The target was an endonuclease from Bifidobacterium.

Target sequence: MLDRNWRSRYGELDVVALSPERTVLFVEVKTRRGIRYGVPQEAVTARKQANLRRAGVQWLLAAEHRLSHNGIRFDVISIVVPAGGKPVVRHIREAF

Starting nanobody, numbered sequentially along the chain: EVQLAESGGGLVEPGGSLRLSCAASGRTFSDLTMGWGRQAPGKQRELVATIFPDGTTLYVDSVKGRFTISRDNAKNTVYLQMNSLKPEDTAVYYCNALFLRRGGAYRISWGQGTQVTVSS

Predicted complex (target, then binder):
Amino acid sequence: MLDRNWRSRYGELDVVALSPERTVLFVEVKTRRGIRYGVPQEAVTARKQANLRRAGVQWLLAAEHRLSHNGIRFDVISIVVPAGGKPVVRHIREAF
Amino acid sequence: EVQLAESGGGLVEPGGSLRLSCAASGRTFSDLTMGWGRQAPGKQRELVATIFPDGTTLYVDSVKGRFTISRDNAKNTVYLQMNSLKPEDTAVYYCNALFLRRGGAYRISWGQGTQVTVSS
């Protein structure tokens, strides 16, 4: 894990990681409670997607984040906690 | 695949200006996030400036106010106007493009580079 909760004027990057293939991963973590099992969590809005892309590039532009990489990717981790049930975690690769 | 060709490098005195150009091909240019990076001798390559398809620009702090990235979609070309150049700006400057691969991941392509030397 390269970073977490990194803030920019465009928003917060929840998790920043590097894959073995040297793709920089920007991961949005979404948690919903009380949702029935199997109901999809809401997608990241188009405005938030655009802002997260800008924040990702800002992260890469910071001098302390110099690294060799082959590209970037945006994932979502969805955590659904049903009423009275166990959390269900889904990792949505290449979400946007 | 994106092919990138830089030009416009050279030798300039401190305080001078240069304009770099980068022609891109192989993908729809208006969809690309374009940018510039640089690598000084003995150092890691750093990102310098980025321009998004919507025209939003971002810069590394060390060049803000001195460098301007722009694009001309009709010519499939991105530019870096470098003003108030300093010796620490000496580096090979590389054009880059972020493009969406099949499956949603963005890839970065880099050009061959053009030398910029700032020296009295």
């Amino acid at each position: 894990m390269l970073d977490r909760n990194w803030r920019s004027r465009y928003g917060e990057l929840d998790v920043v990681a590097l894959s073995p293939e040297r793709t920089v991963l920007f991961v949005e973590v979404k948690t919903r409670r009380g949702i029935r099992y199997g109901v999809p969590q809401e997608a990241v809005t188009a405005r938030k997607q655009a802002n997260l892309r800008r924040a990702g590039v800002q992260w890469l532009l910071a001098a302390e984040h110099r690294l060799s990489h082959n590209g970037i990717r945006f994932d979502v981790i969805s955590i659904v906690v049903p009423a009275g049930g166990k959390p269900v975690v889904r990792h949505i690769r290449e979400a946007f | 695949e994106v092919q990138l060709a830089e030009s416009g490098g050279g030798l300039v005195e401190p305080g001078g200006s240069l304009r770099l150009s980068c022609a891109a091909s192989g993908r729809t240019f208006s969809d690309l996030t374009m940018g510039w990076g640089r690598q000084a001798p003995g150092k890691q390559r750093e990102l310098v400036a980025t321009i998004f398809p919507d025209g939003t620009t971002l810069y590394v702090d060390s060049v803000k106010g001195r460098f301007t990235i722009s694009r001309d979609n009709a010519k499939n070309t991105v530019y870096l106007q470098m003003n108030s150049l300093k010796p620490e700006d000496t580096a090979v400057y590389y054009c880059n493009a972020l493009f969406l691969r099949r499956g949603g991941a963005y890839r970065i392509s880099w050009g061959q580079g053009t030398q910029v030397t700032v020296s009295s």

All structures and binding outcomes described here came from computation, and none was measured.

## Step 1: Arg107Gly

Arg107Gly, in the nanobody's CDR3, was expected to leave affinity about the same. The arginine only grazed the target's loop residues Asn70 and Gly71, and glycine did likewise, so the long, charged side chain seemed to contribute little here. The starting design remained the template, the design on which further substitutions were made.

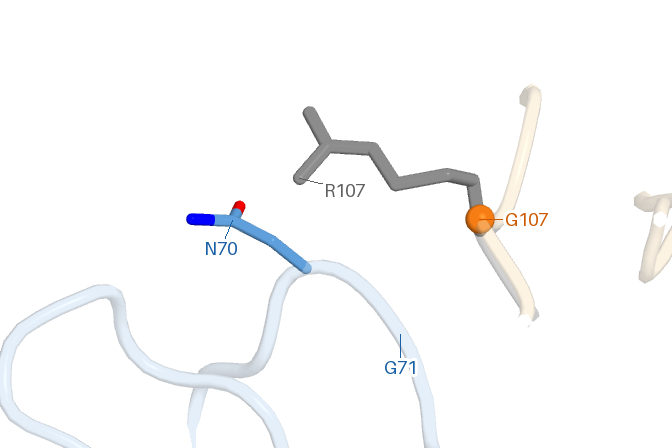
Arg107Gly beside the target's Asn70 and Gly71, with the old side chain in gray, the new one in orange and target residues in blue. These views use one predicted model apiece and draw its polar contacts as dashes; the description keeps to bonds found in a majority of the models.

## Step 2: Phe52Arg/Ile108Met

Phe52Arg/Ile108Met was expected to reduce affinity sharply. In the template, CDR2's Phe52 lay against Arg53, Arg54 and Val57 on a target helix, while CDR3's Ile108 rested along the target's His69, Asn70 and Gly71. The variant could not be placed reliably on the target. A positive charge beside the helix's arginines may have been repelled, though the methionine could also have contributed. The pair was dropped.

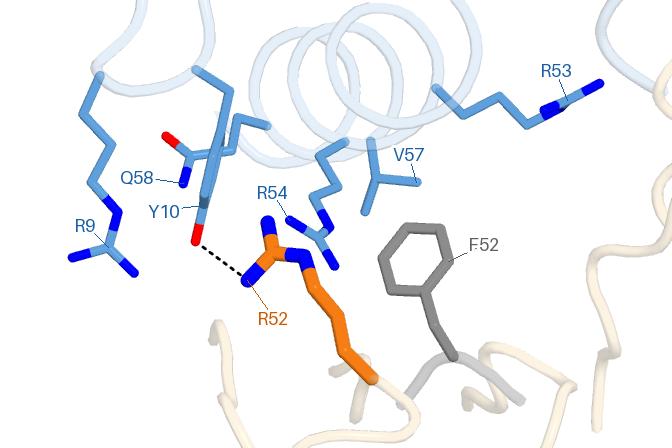
Phe52Arg with the target's Arg53, Arg54, Val57 and neighbouring residues.

## Step 3: Leu58Ala/Tyr106Ile

A large loss of affinity was predicted for Leu58Ala/Tyr106Ile. Leu58, in CDR2, had touched the target's Tyr10, Arg54, Val57, Gln58 and Leu61. Tyr106, in CDR3, had hydrogen-bonded to the target's Arg53 and lain against Ile72, with which it also shared a backbone hydrogen bond. Both replacements were smaller, but with no trustworthy model of the complex, their effects could not be separated. Neither was kept.

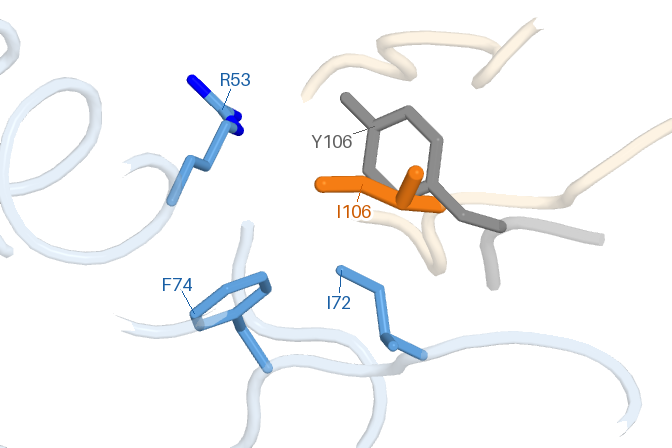
Tyr106Ile with the target's Arg53, Ile72 and Phe74.

## Step 4: Leu58Ala/Arg107His

Leu58Ala/Arg107His was also expected to reduce affinity greatly. Alanine again shortened the side chain facing the target's helix, while histidine replaced an arginine that had only skimmed the target's Asn70 and Gly71. No dependable binding arrangement emerged. The substitution shared with the previous step was a natural suspect, but it had not been tested alone. The template stayed.

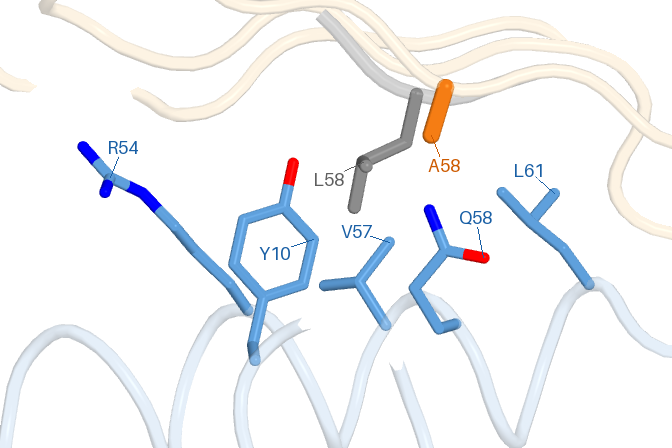
Leu58Ala with the target's Tyr10, Arg54, Val57, Gln58 and Leu61.

## Step 5: Ile108His

Ile108His, in CDR3, was expected to enhance affinity. Histidine kept the backbone hydrogen bond to the target's Asn70 and gave up isoleucine's packing against Asn70 and Gly71. It still leaned on the target's His69 and now hydrogen-bonded to it as well. A side chain with polar atoms probably suited this polar loop better than a pure hydrocarbon. This design became the template.

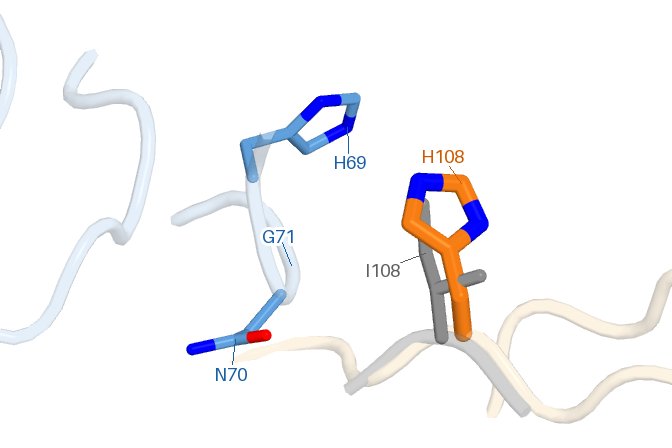
Ile108His beside the target's His69, Asn70 and Gly71.

## Step 6: Thr33Ile/Phe52Leu

With Thr33Ile/Phe52Leu, predicted affinity rose again. In CDR1, Thr33 had made no consistent contact, whereas isoleucine just reached the target's Val57. Leu52 covered the same target residues as phenylalanine had, Arg53, Arg54 and Val57, so an aromatic ring was not required. In the framework, the nanobody's Val60 gained contact with the target's Leu61, and its Leu47 lost contact with the target's Leu60.

The aliphatic side chains may have fitted more snugly around Val57, though neither could be credited alone. Both entered the template.

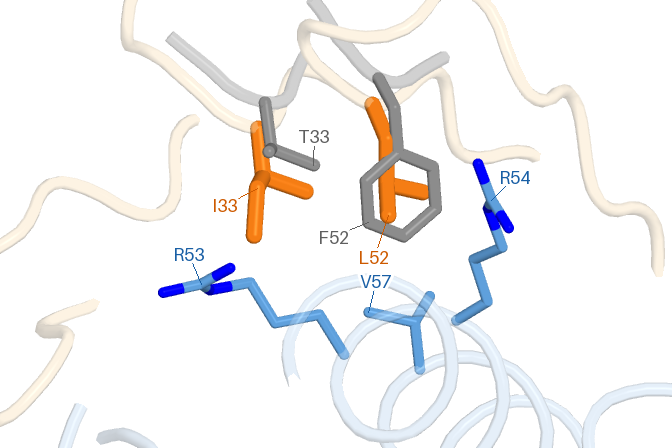
Thr33Ile/Phe52Leu with the target's Arg53, Arg54 and Val57.

## Step 7: Gly103Ile/Tyr106Leu

The CDR3 pair Gly103Ile/Tyr106Leu was expected to reduce affinity. Position 103 only brushed the target's Glu94, before and after. Leu106 preserved the backbone hydrogen bond and packing with the target's Ile72, but lost tyrosine's hydrogen bond to Arg53 and the contact it made with Phe74 in this template. Leucine's shorter reach was a plausible cause, although replacing a flexible glycine might also have strained the loop. The pair was set aside.

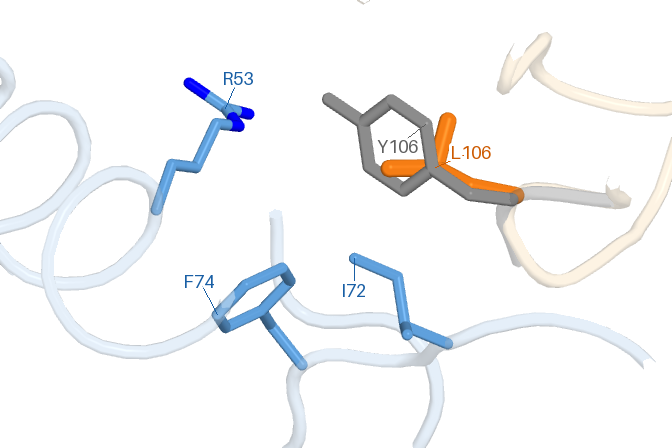
Tyr106Leu with the target's Arg53, Ile72 and Phe74.

## Step 8: Asp54Tyr

Asp54Tyr, in CDR2, lowered the predicted affinity. The aspartate had formed a salt bridge with the target's Arg54, and the uncharged tyrosine found no lasting contact in its place. Since nothing else was substituted, this suggested that a negative charge opposite that arginine was worth more than extra bulk. Asp54 was retained.

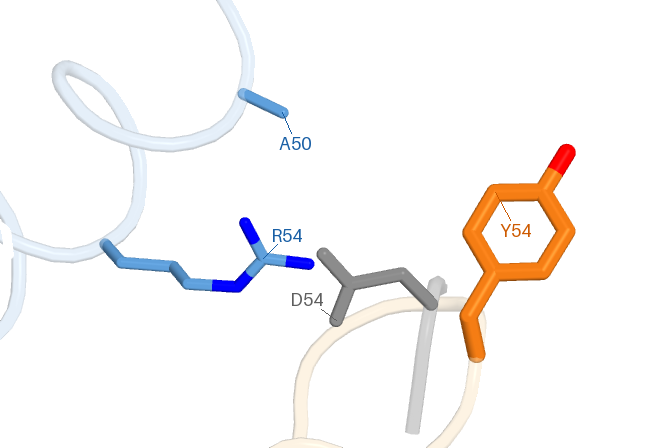
Asp54Tyr near the target's Ala50 and Arg54.

## Step 9: Leu98Gly

Leu98Gly, in CDR3, was expected to reduce affinity severely. Leu98 had only light contact with the target's Gly71 and Ile72, yet the glycine variant could not be positioned with any certainty. Those contacts did not explain so large an effect. Perhaps the leucine supported the shape of CDR3, which glycine would leave more flexible. The template was unchanged.

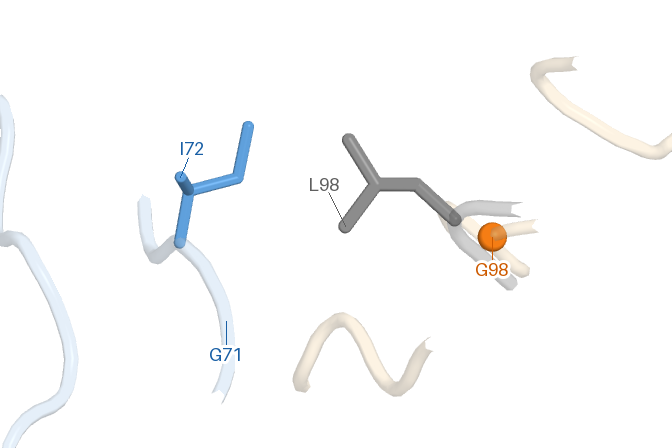
Leu98Gly near the target's Gly71 and Ile72.

## Step 10: Ala105Pro/His108Tyr

Ala105Pro/His108Tyr made little difference to expected affinity. Proline sat against the target's Arg73, as alanine had. Tyr108 maintained the hydrogen bond and packing with the target's His69 and spread onto Asn70 and Gly71, but the backbone hydrogen bond to Asn70 disappeared. The nanobody's Val60 also lost touch with the target's Leu61. Gains and losses may have cancelled, and the pair was not adopted.

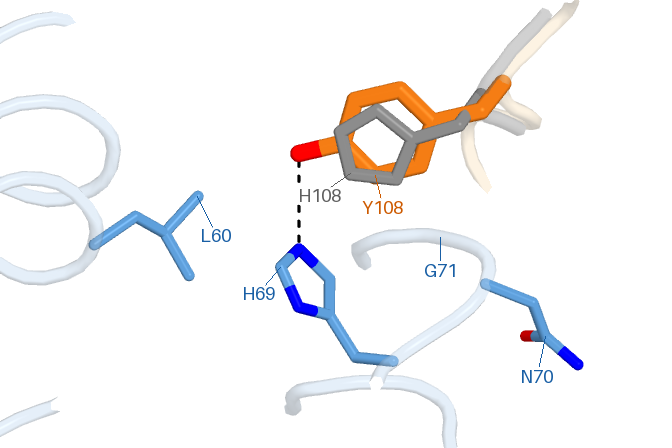
His108Tyr with the target's Leu60, His69, Asn70 and Gly71.

## Step 11: Gly104Lys

Gly104Lys, in CDR3, was predicted to be roughly neutral. Glycine had lightly touched the target's Arg73, Glu94 and Phe96. Lysine lay more fully against Glu94 and Phe96 and added a hydrogen bond to Glu94 through its own backbone, though no salt bridge appeared. The extra contact brought no evident benefit, so Gly104 stayed.

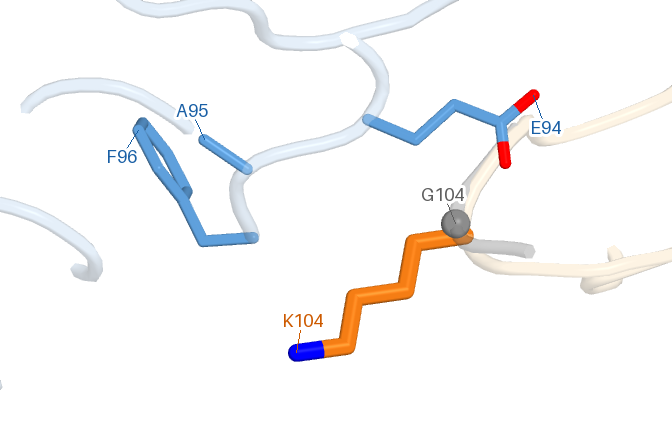
Gly104Lys beside the target's Glu94, Ala95 and Phe96.

## Step 12: Leu52Ala/Leu98Trp

For Leu52Ala/Leu98Trp, expected affinity fell steeply. Alanine removed most of the side chain that had covered the target's Arg53, Arg54 and Val57, while tryptophan put a bulky ring system where leucine had just reached the target's Gly71 and Ile72. The complex could not be modelled reliably. A gap at the helix, crowding around CDR3 or both might have been responsible. Both leucines were kept.

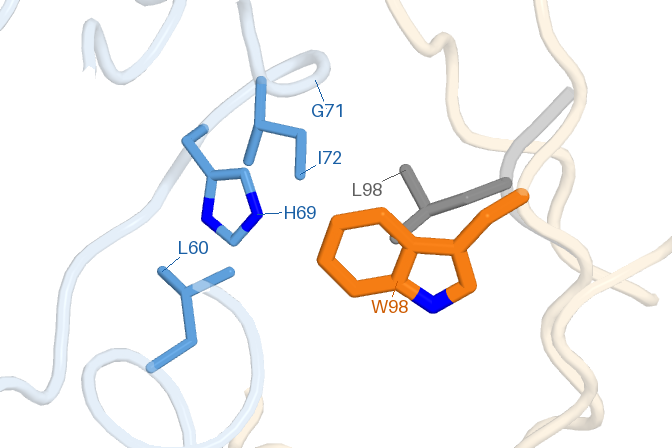
Leu98Trp with the target's Leu60, His69, Gly71 and Ile72.

## Step 13: Leu58Ala

On its own, Leu58Ala was expected to leave affinity essentially unchanged. In this template, Leu58 touched the target's Tyr10, Val57 and Gln58, whereas alanine touched Val57, Gln58 and Leu61. Its CDR2 neighbours appeared to compensate: Thr50 met the target's Leu61, Thr56 met Tyr10, and the backbone of Thr57 hydrogen-bonded to Gln58. The nanobody's His108 lost its backbone hydrogen bond to the target's Asn70.

The large losses in steps 3 and 4 may therefore have depended on the accompanying substitutions or on the earlier template. With no gain from alanine, Leu58 remained.

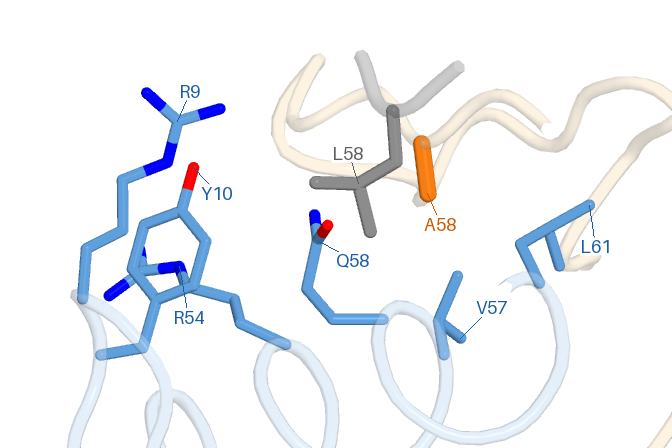
Leu58Ala with the target's Tyr10, Val57, Gln58, Leu61 and nearby residues.

## Step 14: Leu98Val/Gly104Asp

Leu98Val/Gly104Asp was expected to reduce affinity by a wide margin. Val98 actually made firmer contact with the target's Ile72 than leucine had, but Asp104 lost glycine's light contacts with Arg73, Glu94 and Phe96. The nanobody's Leu47 also came away from the target's Leu61. Aspartate may have been repelled by Glu94, or valine may have reshaped CDR3. Neither was carried forward.

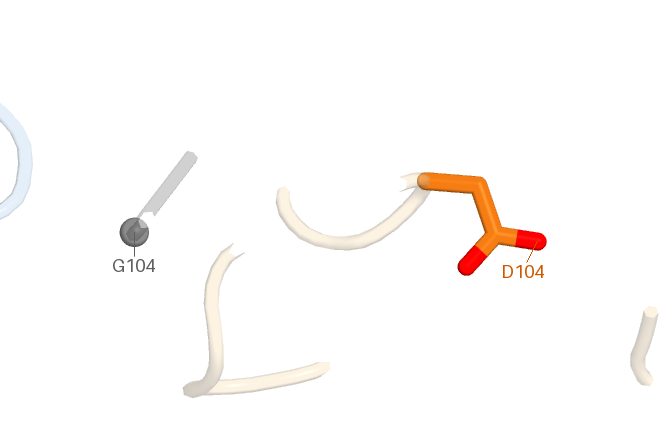
Gly104Asp, with the old binder laid onto the new pose and no target residue close enough to be drawn.

## Step 15: Tyr106Arg/His108Ser

Predicted affinity dropped heavily with Tyr106Arg/His108Ser. Arg106 only skimmed the target's Gly71 and Ile72, giving up tyrosine's hydrogen bonds to Arg53 and Ile72 and its packing against Ile72 and Phe74. Ser108 touched the target's Asn70 and kept the backbone hydrogen bond there, but no longer engaged His69. Arginine probably suited a hydrophobic patch next to Arg53 poorly, and serine was likely too short to reach His69. The template stood.

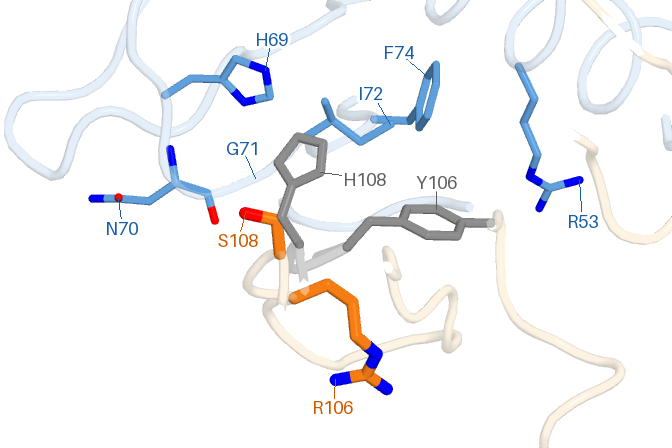
Tyr106Arg/His108Ser with the target's Arg53, His69, Asn70, Gly71, Ile72 and Phe74.

## Step 16: His108Lys

His108Lys was expected to have little effect on affinity. Lysine reproduced histidine's hydrogen bond and packing with the target's His69, along with the backbone hydrogen bond to Asn70. The nanobody's Leu47 and Leu98 also settled against the target's Leu60 and Ile72, respectively. Reaching His69 with a hydrogen-bonding group seemed to matter more than having a ring. His108 stayed in the template.

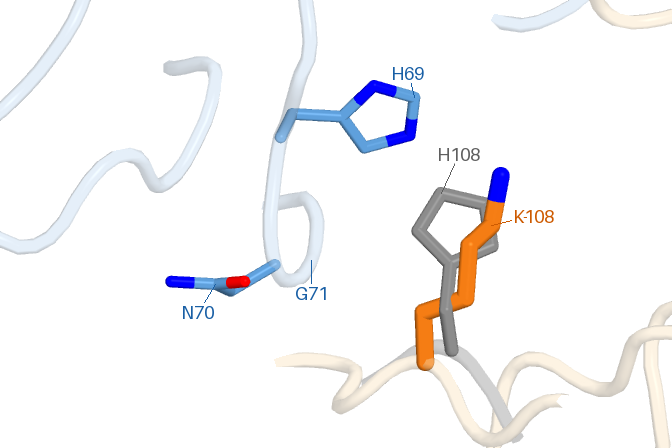
His108Lys beside the target's His69, Asn70 and Gly71.

## Step 17: Thr50Ser/Leu52Ser

Thr50Ser/Leu52Ser, in CDR2, was expected to reduce affinity drastically. Thr50 had pressed against the target's Val57, which serine, lacking the methyl group, scarcely reached. Ser52 held none of leucine's contacts with the target's Arg53, Arg54 and Val57. Small polar side chains probably left this part of the helix poorly covered. The pair was discarded.

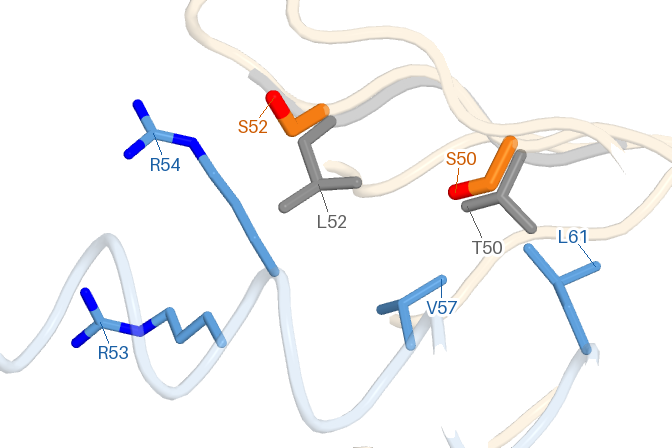
Thr50Ser/Leu52Ser with the target's Arg53, Arg54, Val57 and Leu61.

## Step 18: Arg101Ser/Tyr106Trp

Arg101Ser/Tyr106Trp, in CDR3, was expected to enhance affinity. Position 101 had no persistent target contact in either form. Trp106 kept the backbone hydrogen bond to the target's Ile72 and the packing against Ile72 and Phe74. It lost the hydrogen bond to Arg53 but reached Phe96, lying against it and hydrogen-bonding to its backbone. Meanwhile, the nanobody's His108 lost its packing with the target's His69 and its backbone hydrogen bond to Asn70.

The larger ring system was a plausible source of the gain, though removing a positive charge at position 101 might have helped too. Both substitutions were kept.

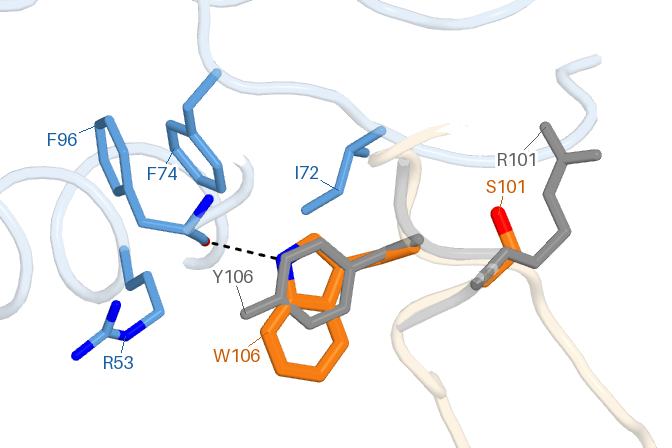
Arg101Ser/Tyr106Trp with the target's Arg53, Ile72, Phe74 and Phe96.

## The final design

The best design overall carried Thr33Ile/Phe52Leu/Arg101Ser/Tyr106Trp/Ile108His. Its predicted affinity was far higher than that of the starting nanobody, although the modelled interface was only moderately certain.

Final sequence: EVQLAESGGGLVEPGGSLRLSCAASGRTFSDLIMGWGRQAPGKQRELVATILPDGTTLYVDSVKGRFTISRDNAKNTVYLQMNSLKPEDTAVYYCNALFLSRGGAWRHSWGQGTQVTVSS

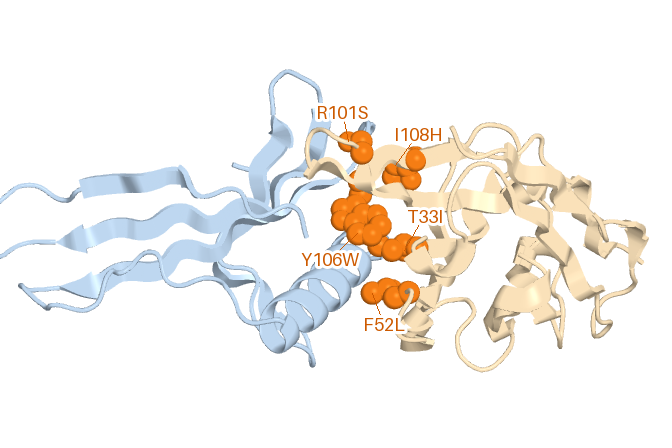
The whole final complex, with the target in pale blue, the nanobody in pale orange and the side chains that differ from the start as orange spheres.

## What the predictions favored

On the target's helix, the predictions favored nonpolar cover around Val57, supplied by the nanobody's Thr50 and Leu52 with Ile33 alongside, and an acidic residue at position 54 opposite the target's Arg54. Thr56 also hydrogen-bonded to that arginine, while Leu58 could shrink to alanine in a later template. In the framework, Leu47 and Val60 met the target's Leu61, and Glu46 formed a salt bridge with its Arg66.

In CDR3, they favored a large aromatic residue at position 106, backbone-bonded to the target's Ile72 and reaching Phe74 and, with tryptophan, Phe96. Position 108 did best with a side chain able to hydrogen-bond to the target's His69, such as histidine or lysine. Leu100, Ala105 and Arg107 added contacts in the final model, though position 107 had tolerated glycine at the start.

The predictions argued against removing the charge at nanobody position 54 or replacing Leu98, despite its modest contact with the target. They also disfavored small or positively charged residues at 52, nonaromatic ones at 106 and aspartate at 104, although those were tested only in combination with other substitutions.